Interviewer: The target is a tail assembly chaperone from an unclassified Rhodanobacter, or possibly one domain of it: MAGAGFHHHADIEARMLTTDTTSDTFTRTVKVRFATESGGFREGDFKASFRRITKERLDEFLDDEAGYTQSEVLDEVLTGVSGIGQKGEDGKIEELPPADQLKWVRNSIECCNAAFRDFFEAMRQDNGAEKTSKKRR

The starting binder is a nanobody, numbered sequentially along its chain: QVQLVESGGGLVQAGGSLRLSCAASGSHFDRSTVGWYRQAPGKQRELVAAITSDGSTTYADSVKGRFTLSRDNAKNTVYLQMNSLKPEDTAVYYCNVRRLFEYWGQGTQVTVSS

Co-folded model of the target and the binder:
């Protein structure tokens, strides 16, 4: 008994989850592919900032009778974007203002589809479960 | 669950026309983004055209002015009118419907002979 089976109160508390363990937001690097007119792909990525939602809210989005769209989900959960730029007059790439980056992403079918996929993957935590055939492509 | 049935593909001479149709099962089609992708042998699937629920359209540069996408929400159907067809348009064309999740059809072959 002595020296074996010791419980230390601080060790137990260090493993305890608290209600502030998770942040209200999280970030994903979203990878996107765009088809080119030559038949190949142009690849890139951007960082997306997402609002964390409750299980109840996720279940509401998934309720088919409610009829939510991808756009409506992204309106609620996609709060910011970085990593989108454009060539300036000097030929250098400069990052767009944050609002313009979000607007550009929200007007891209490829970017919206990729952001939505990554949001649901993060919220559902696929721990080796087989991926569904609903994947894009 | 959404099921998609494509039709209207086939063999046509260059300069000719085809009209593809895609009928979707399920609810809330009027709230979906719908469109067409294509995949030629040895190439990756690419977007051809898409139309959102509010009617906004996107076309690949290679098809602008030749292809027209339209939807009929009463019939849960999306159409792709393909005019002035070129051999480079030869591919399998896939219908795509997205509301919350994304669904794909089985594909319909379009072959344009010179």
């Amino acid at each position: 008994m002595a020296g074996a089976g010791f419980h230390h109160h601080a060790d137990i508390e260090a493993r305890m989850l608290t209600t502030d363990t998770t942040s209200d937001t999280f970030t994903r690097t979203v990878k996107v592919r765009f088809a080119t007119e030559s038949g190949g792909f142009r690849e890139g990525d951007f960082k997306a900032s997402f609002r964390r939602i409750t299980k109840e809210r996720l279940d509401e989005f998934l309720d088919d009778e409610a009829g939510y769209t991808q756009s409506e989900v992204l309106d609620e959960v996609l709060t910011g974007v970085s990593g989108i730029g454009q060539k300036g007059e000097d030929g250098k790439i400069e990052e767009l203002p944050p609002a313009d980056q979000l607007k550009w992403v929200r007007n891209s079918i490829e970017c919206c589809n990729a952001a939505f996929r990554d949001f649901f993957e993060a919220m559902r935590q696929d721990n080796g479960a087989e991926k569904t055939s609903k994947k894009r492509r | 669950q959404v099921q998609l049935v494509e039709s209207g593909g086939g063999l046509v001479q260059a300069g000719g026309s085809l009209r593809l149709s895609c009928a979707a099962s399920g609810s809330h089609f009027d709230r979906s983004t719908v469109g067409w992708y294509r995949q030629a042998p040895g190439k990756q699937r690419e977007l051809v055209a898409a139309i959102t629920s509010d009617g906004s359209t996107t076309y690949a540069d290679s098809v602008k002015g030749r292809f027209t996408l339209s939807r009929d929400n009463a019939k849960n159907t999306v159409y792709l009118q393909m005019n002035s067809l070129k051999p480079e348009d030869t591919a399998v064309y896939y219908c795509n419907v997205r509301r919350l999740f994304e669904y794909w059809g089985q594909g319909t072959q379009v072959t344009v002979s010179s």

Where does it sit?

Designer: Its CDR3 loop meets a helical surface, where the target's hydrophobic Leu62 and Phe116 lie near acidic Asp64 and Glu72 and a loop from Gly67 to Thr69. CDR1 also reaches that acidic stretch, while the framework touches the target's Phe41. All structures and outcomes here are a model's predictions, plausible but unverified by measurement.

Interviewer: What does His28Phe + Val34Ala + Arg98Asn do to the binder?

Designer: It ranks far lower than the start. The binder's His28 lay against the target's Gly67 and its Arg98 against Asn113, while Val34 had no steady contact. The variant cannot be placed reliably, and no single substitution can be blamed.

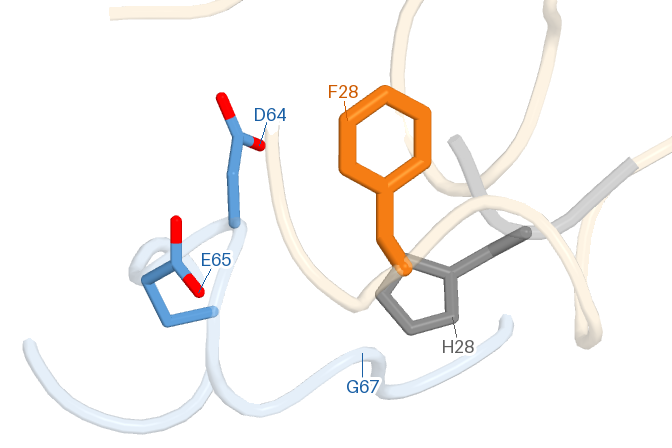
His28Phe near the target's Asp64, Glu65 and Gly67, with the old side chain gray, the new one orange and target residues blue. Throughout, dashed lines are the polar contacts of just the one model drawn; the discussion ignores those that don't recur across predictions.

Interviewer: And Arg31Gln + Leu100Met + Phe101Leu?

Designer: Predicted affinity falls sharply. Arg31 in CDR1 made a salt bridge with the target's Glu72 and a hydrogen bond to the Gly67 backbone. Leu100 and Phe101 in CDR3 both leaned on the target's Leu62 and Phe116. Losing the charge or reshaping that hydrophobic pair could explain why no clear pose emerges.

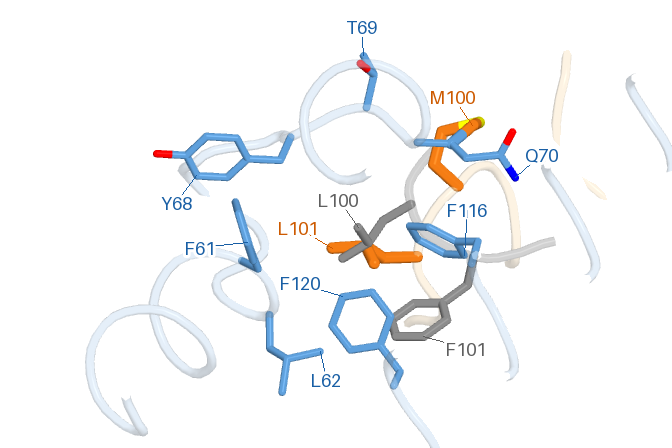
Leu100Met and Phe101Leu near the target's Leu62, Phe116 and Phe120.

Interviewer: What about Glu102Arg, also in CDR3?

Designer: Here it is expected to hurt badly. Glu102 only grazed the target's Asn113, so lost contacts explain little. The new positive charge might sit poorly near the target's basic tail, Lys134 to Arg137, but the pose is too uncertain to say.

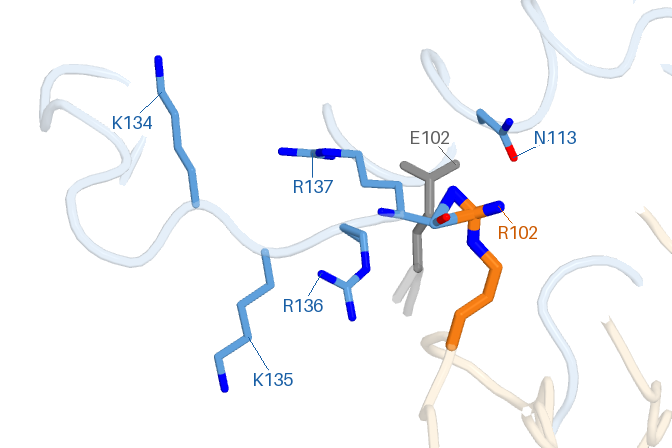
Glu102Arg with the target's Asn113 and Lys134 to Arg137.

Interviewer: How does Phe101His fare?

Designer: It ranks lower, so the start remains the running best. Histidine keeps a ring but is smaller and more polar, which probably suits the target's Leu62 and Phe116 less well. Its placement is uncertain.

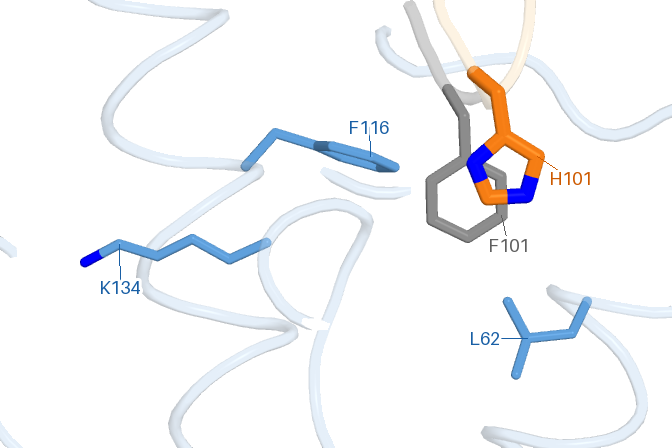
Phe101His beside the target's Leu62 and Phe116.

Interviewer: What happens with Val34Ala + Thr58Ile?

Designer: Predicted affinity rises, and this becomes the running best. Neither position, in CDR1 and CDR2 respectively, touches the target steadily before or after. The pose shifts, and the framework's Gln44 gains contact with the target's Gly39. The effect seems indirect and cannot be assigned to either substitution.

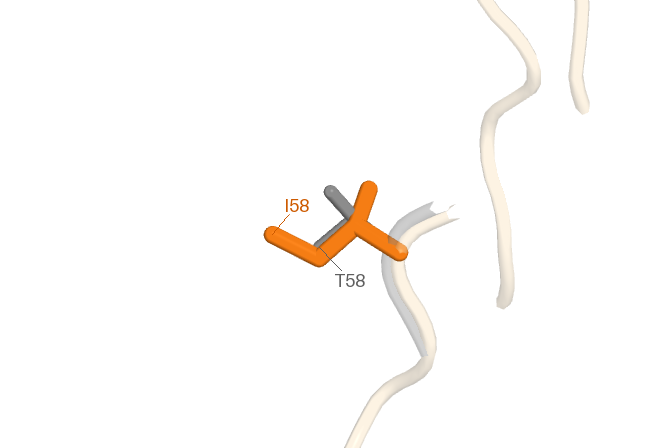
Thr58Ile, with the old binder laid onto the new pose and no target residue close enough to draw.

Interviewer: On that background, Leu100Lys?

Designer: It is predicted to diminish binding greatly. Leucine nestled against the target's Leu62 and Phe116, and lysine brings a charge to that oily spot. Burying it would be costly, which may be why no convincing pose is found.

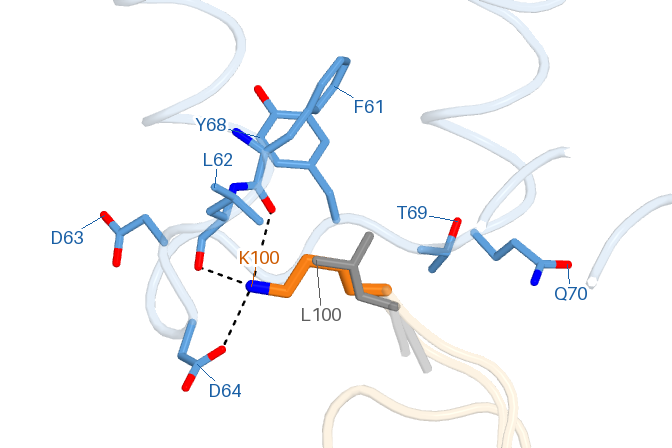
Leu100Lys near the target's Phe61, Leu62 and Gln70.

Interviewer: And the opposite charge, Leu100Glu?

Designer: That also ranks far lower, without a dependable pose. Since both signs fare badly, the likely problem is replacing a hydrophobic side chain against the target's Leu62 and Phe116.

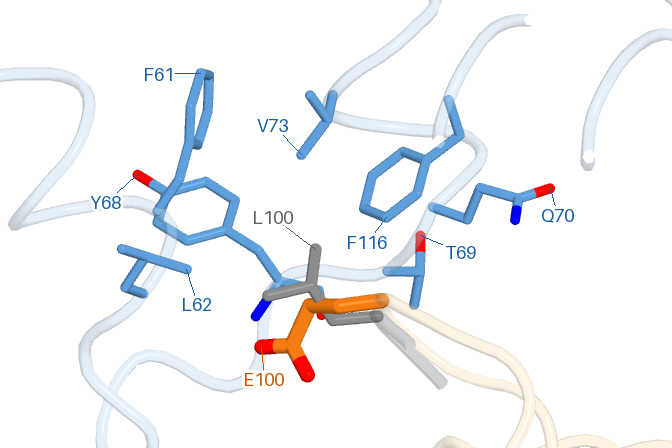
Leu100Glu laid onto the earlier design's pose, near the target's Leu62, Val73 and Phe116.

Interviewer: What does Arg99Gly do?

Designer: Predicted affinity drops steeply. This CDR3 arginine formed a salt bridge with the target's Asp64, hydrogen-bonded to the backbone of Gly67 and Tyr68, and rested along Thr69. Its own backbone paired with that of Gln70. Glycine removes the side chain and probably loosens the loop, and no reliable pose remains.

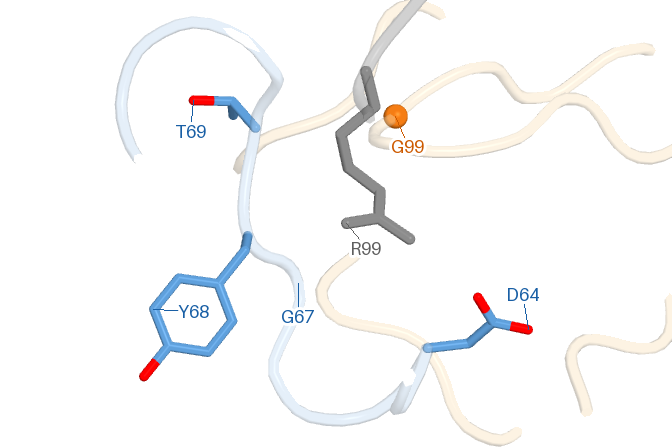
Arg99Gly with the target's Asp64 and Gly67 to Thr69.

Interviewer: How about an uncharged substitution, Leu100Asn?

Designer: It is expected to hurt a great deal, and the pose is unresolved. Asparagine is close to leucine in size, but its amide needs hydrogen bonds that the target's Leu62 and Phe116 side chains cannot offer. Polarity even without charge appears unwelcome.

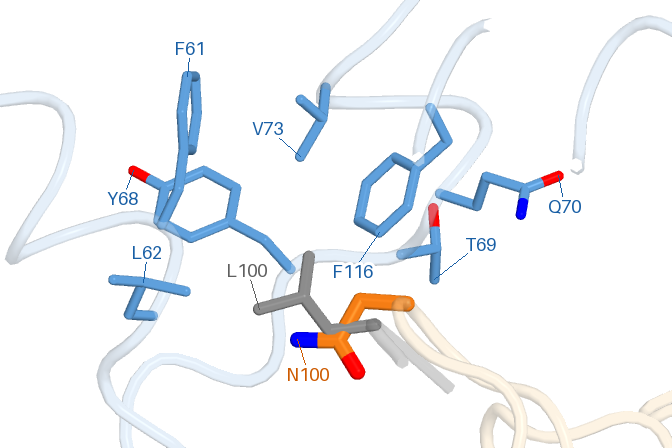
Leu100Asn near the target's Leu62, Gln70 and Phe116.

Interviewer: What about Phe101Leu on its own?

Designer: The variant ranks far lower. In the running best, Phe101 touches the target's Leu62, Phe116, Phe120 and Arg136. Leucine is hydrophobic but lacks the broad, flat face that presumably fits those aromatic neighbours, and the binder finds no clear placement.

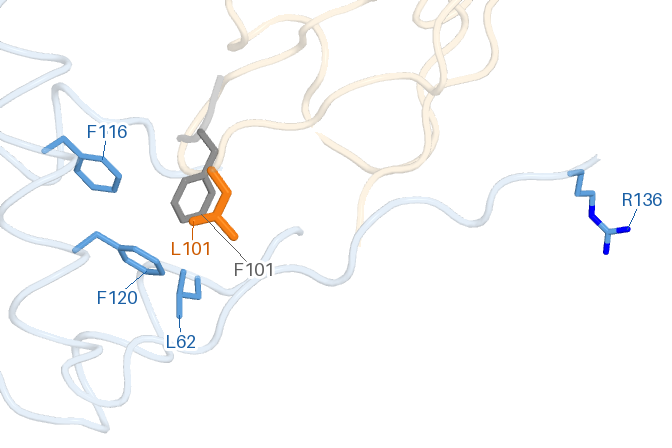
Phe101Leu with the target's Leu62, Phe116, Phe120 and Arg136.

Interviewer: And Phe101Ile?

Designer: Again, predicted affinity falls a long way, with no trustworthy pose. Isoleucine branches near the backbone and has no ring to lay against the target's Phe116 and Phe120. Hydrophobicity alone seems insufficient here.

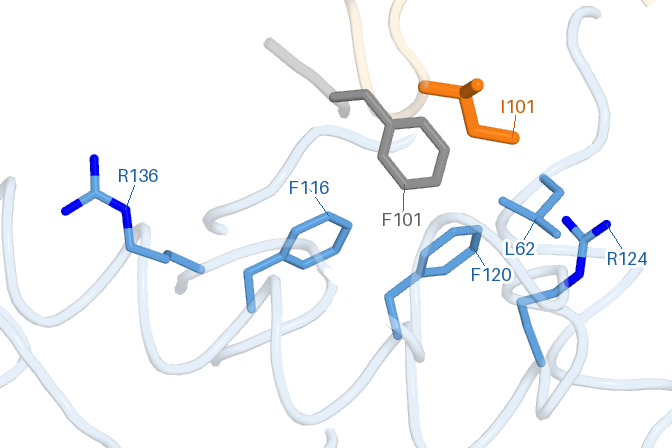
Phe101Ile near the target's Leu62, Phe116 and Phe120.

Interviewer: What comes of Arg99Gly + Leu100Met?

Designer: The pair is predicted to diminish binding severely, leaving the pose undefined. It removes the arginine's grip on the target's Asp64 and the adjoining loop, and alters the side chain facing Leu62 and Phe116. Arg99Gly was very damaging alone, so this says little about methionine.

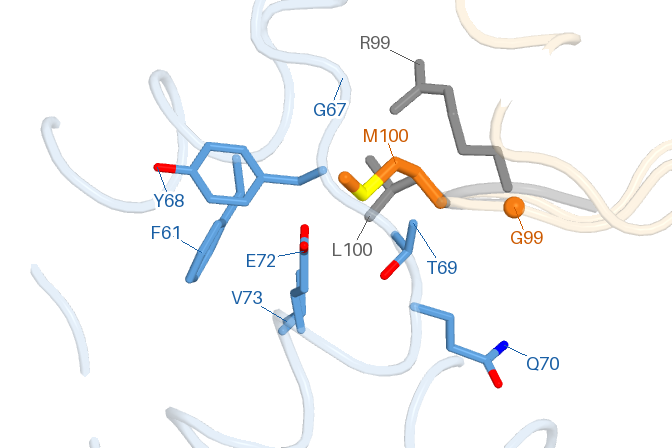
Arg99Gly and Leu100Met laid onto the earlier design's pose, near the target's Phe61 and Gly67 to Gln70.

Interviewer: How does Ser27Arg + Thr33Ile + Phe101Trp compare?

Designer: It ranks higher and takes over as the running best. Ser27 in CDR1 hydrogen-bonded to the target's Asp64, whereas arginine forms salt bridges with Asp64 and Glu65. Position 33 still has no steady contact. Trp101 keeps the target's Phe116 and Phe120 but gives up Leu62 and Arg136, and the binder's Leu100 gains a backbone hydrogen bond to Gln70. Charge pairing and the larger ring are both plausible contributors, though neither is isolated.

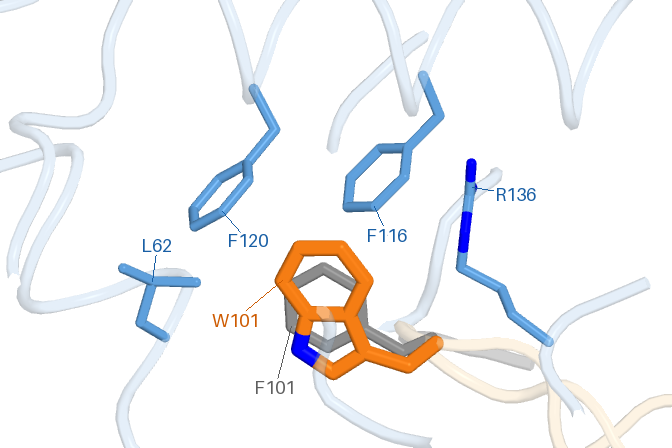
Phe101Trp with the target's Leu62, Phe116, Phe120 and Arg136.

Interviewer: From there, Arg98Ile?

Designer: It is predicted to boost binding and is carried forward. Arg98 in CDR3 had been touching and hydrogen-bonding to the target's Gln70, and isoleucine keeps only the touch. A compact nonpolar side chain may fit better near the target's Ile109. In the framework, Lys43 now meets the target's Gly39, and Arg45 brushes its Arg137 despite their like charges, so the contacts only partly explain the gain.

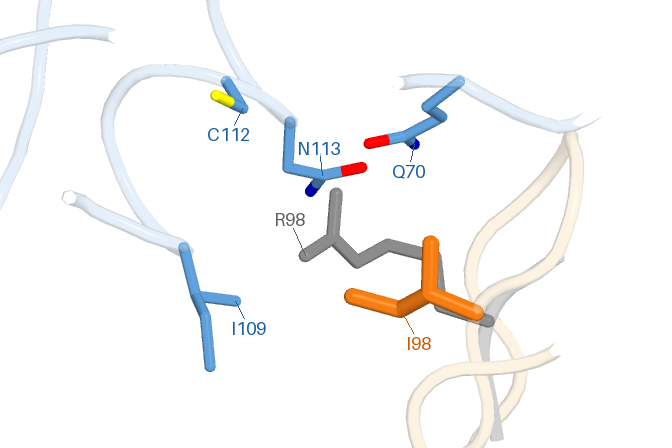
Arg98Ile among the target's Gln70, Ile109, Cys112 and Asn113.

Interviewer: And Glu102Arg on this background?

Designer: Predicted affinity rises, giving a new running best. Glu102 had a hydrogen bond to the target's Asn113. Arginine stays against Asn113 and forms a salt bridge with Glu110. The framework's Tyr37 also gains a hydrogen bond to Glu110, and Arg45 leaves the target's Arg137. The same substitution ranked far lower on the starting design, so the shifted pose or the removal of nearby Arg98 may be what lets it fit.

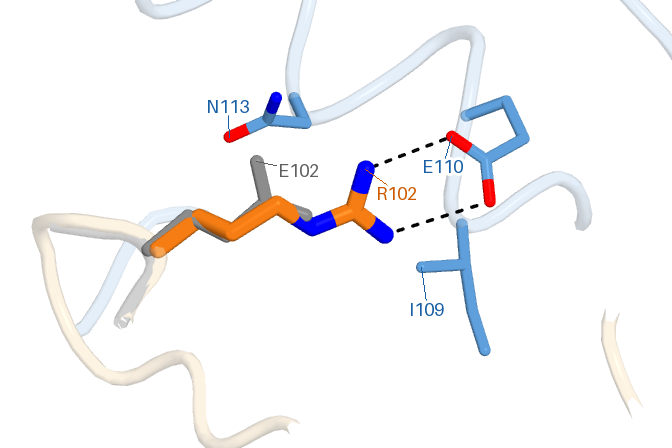
Glu102Arg with the target's Ile109, Glu110 and Asn113.

Interviewer: Which design is best overall?

Designer: That one, carrying Ser27Arg + Thr33Ile + Val34Ala + Thr58Ile + Arg98Ile + Phe101Trp + Glu102Arg. It ranks far above the start, and its interface is predicted with confidence.

Its sequence is: QVQLVESGGGLVQAGGSLRLSCAASGRHFDRSIAGWYRQAPGKQRELVAAITSDGSTIYADSVKGRFTLSRDNAKNTVYLQMNSLKPEDTAVYYCNVIRLWRYWGQGTQVTVSS

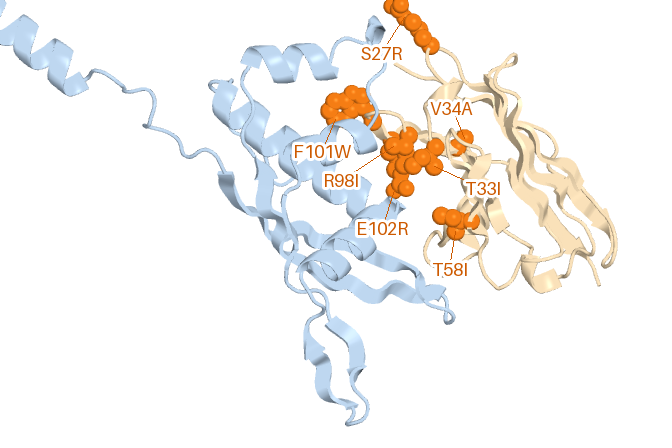
The whole final complex, target pale blue and binder pale orange, with side chains that differ from the start as orange spheres.

Interviewer: So what does this target want from a binder?

Designer: The predictions favor a hydrophobic CDR3 centre, with leucine at 100 against the target's Leu62 and Phe116, and a large aromatic at 101 against Phe116 and Phe120. Around it, the best design pairs arginines with the target's acids: Arg99 and Arg27 with Asp64, Arg31 with Glu72 and, in the right context, Arg102 with Glu110. Isoleucine suits 98, beside the target's Gln70, and Ile33 ends up against its Ile109. The predictions argue against charged or polar residues at 100, smaller or nonaromatic ones at 101, and stripping the side chain from Arg99.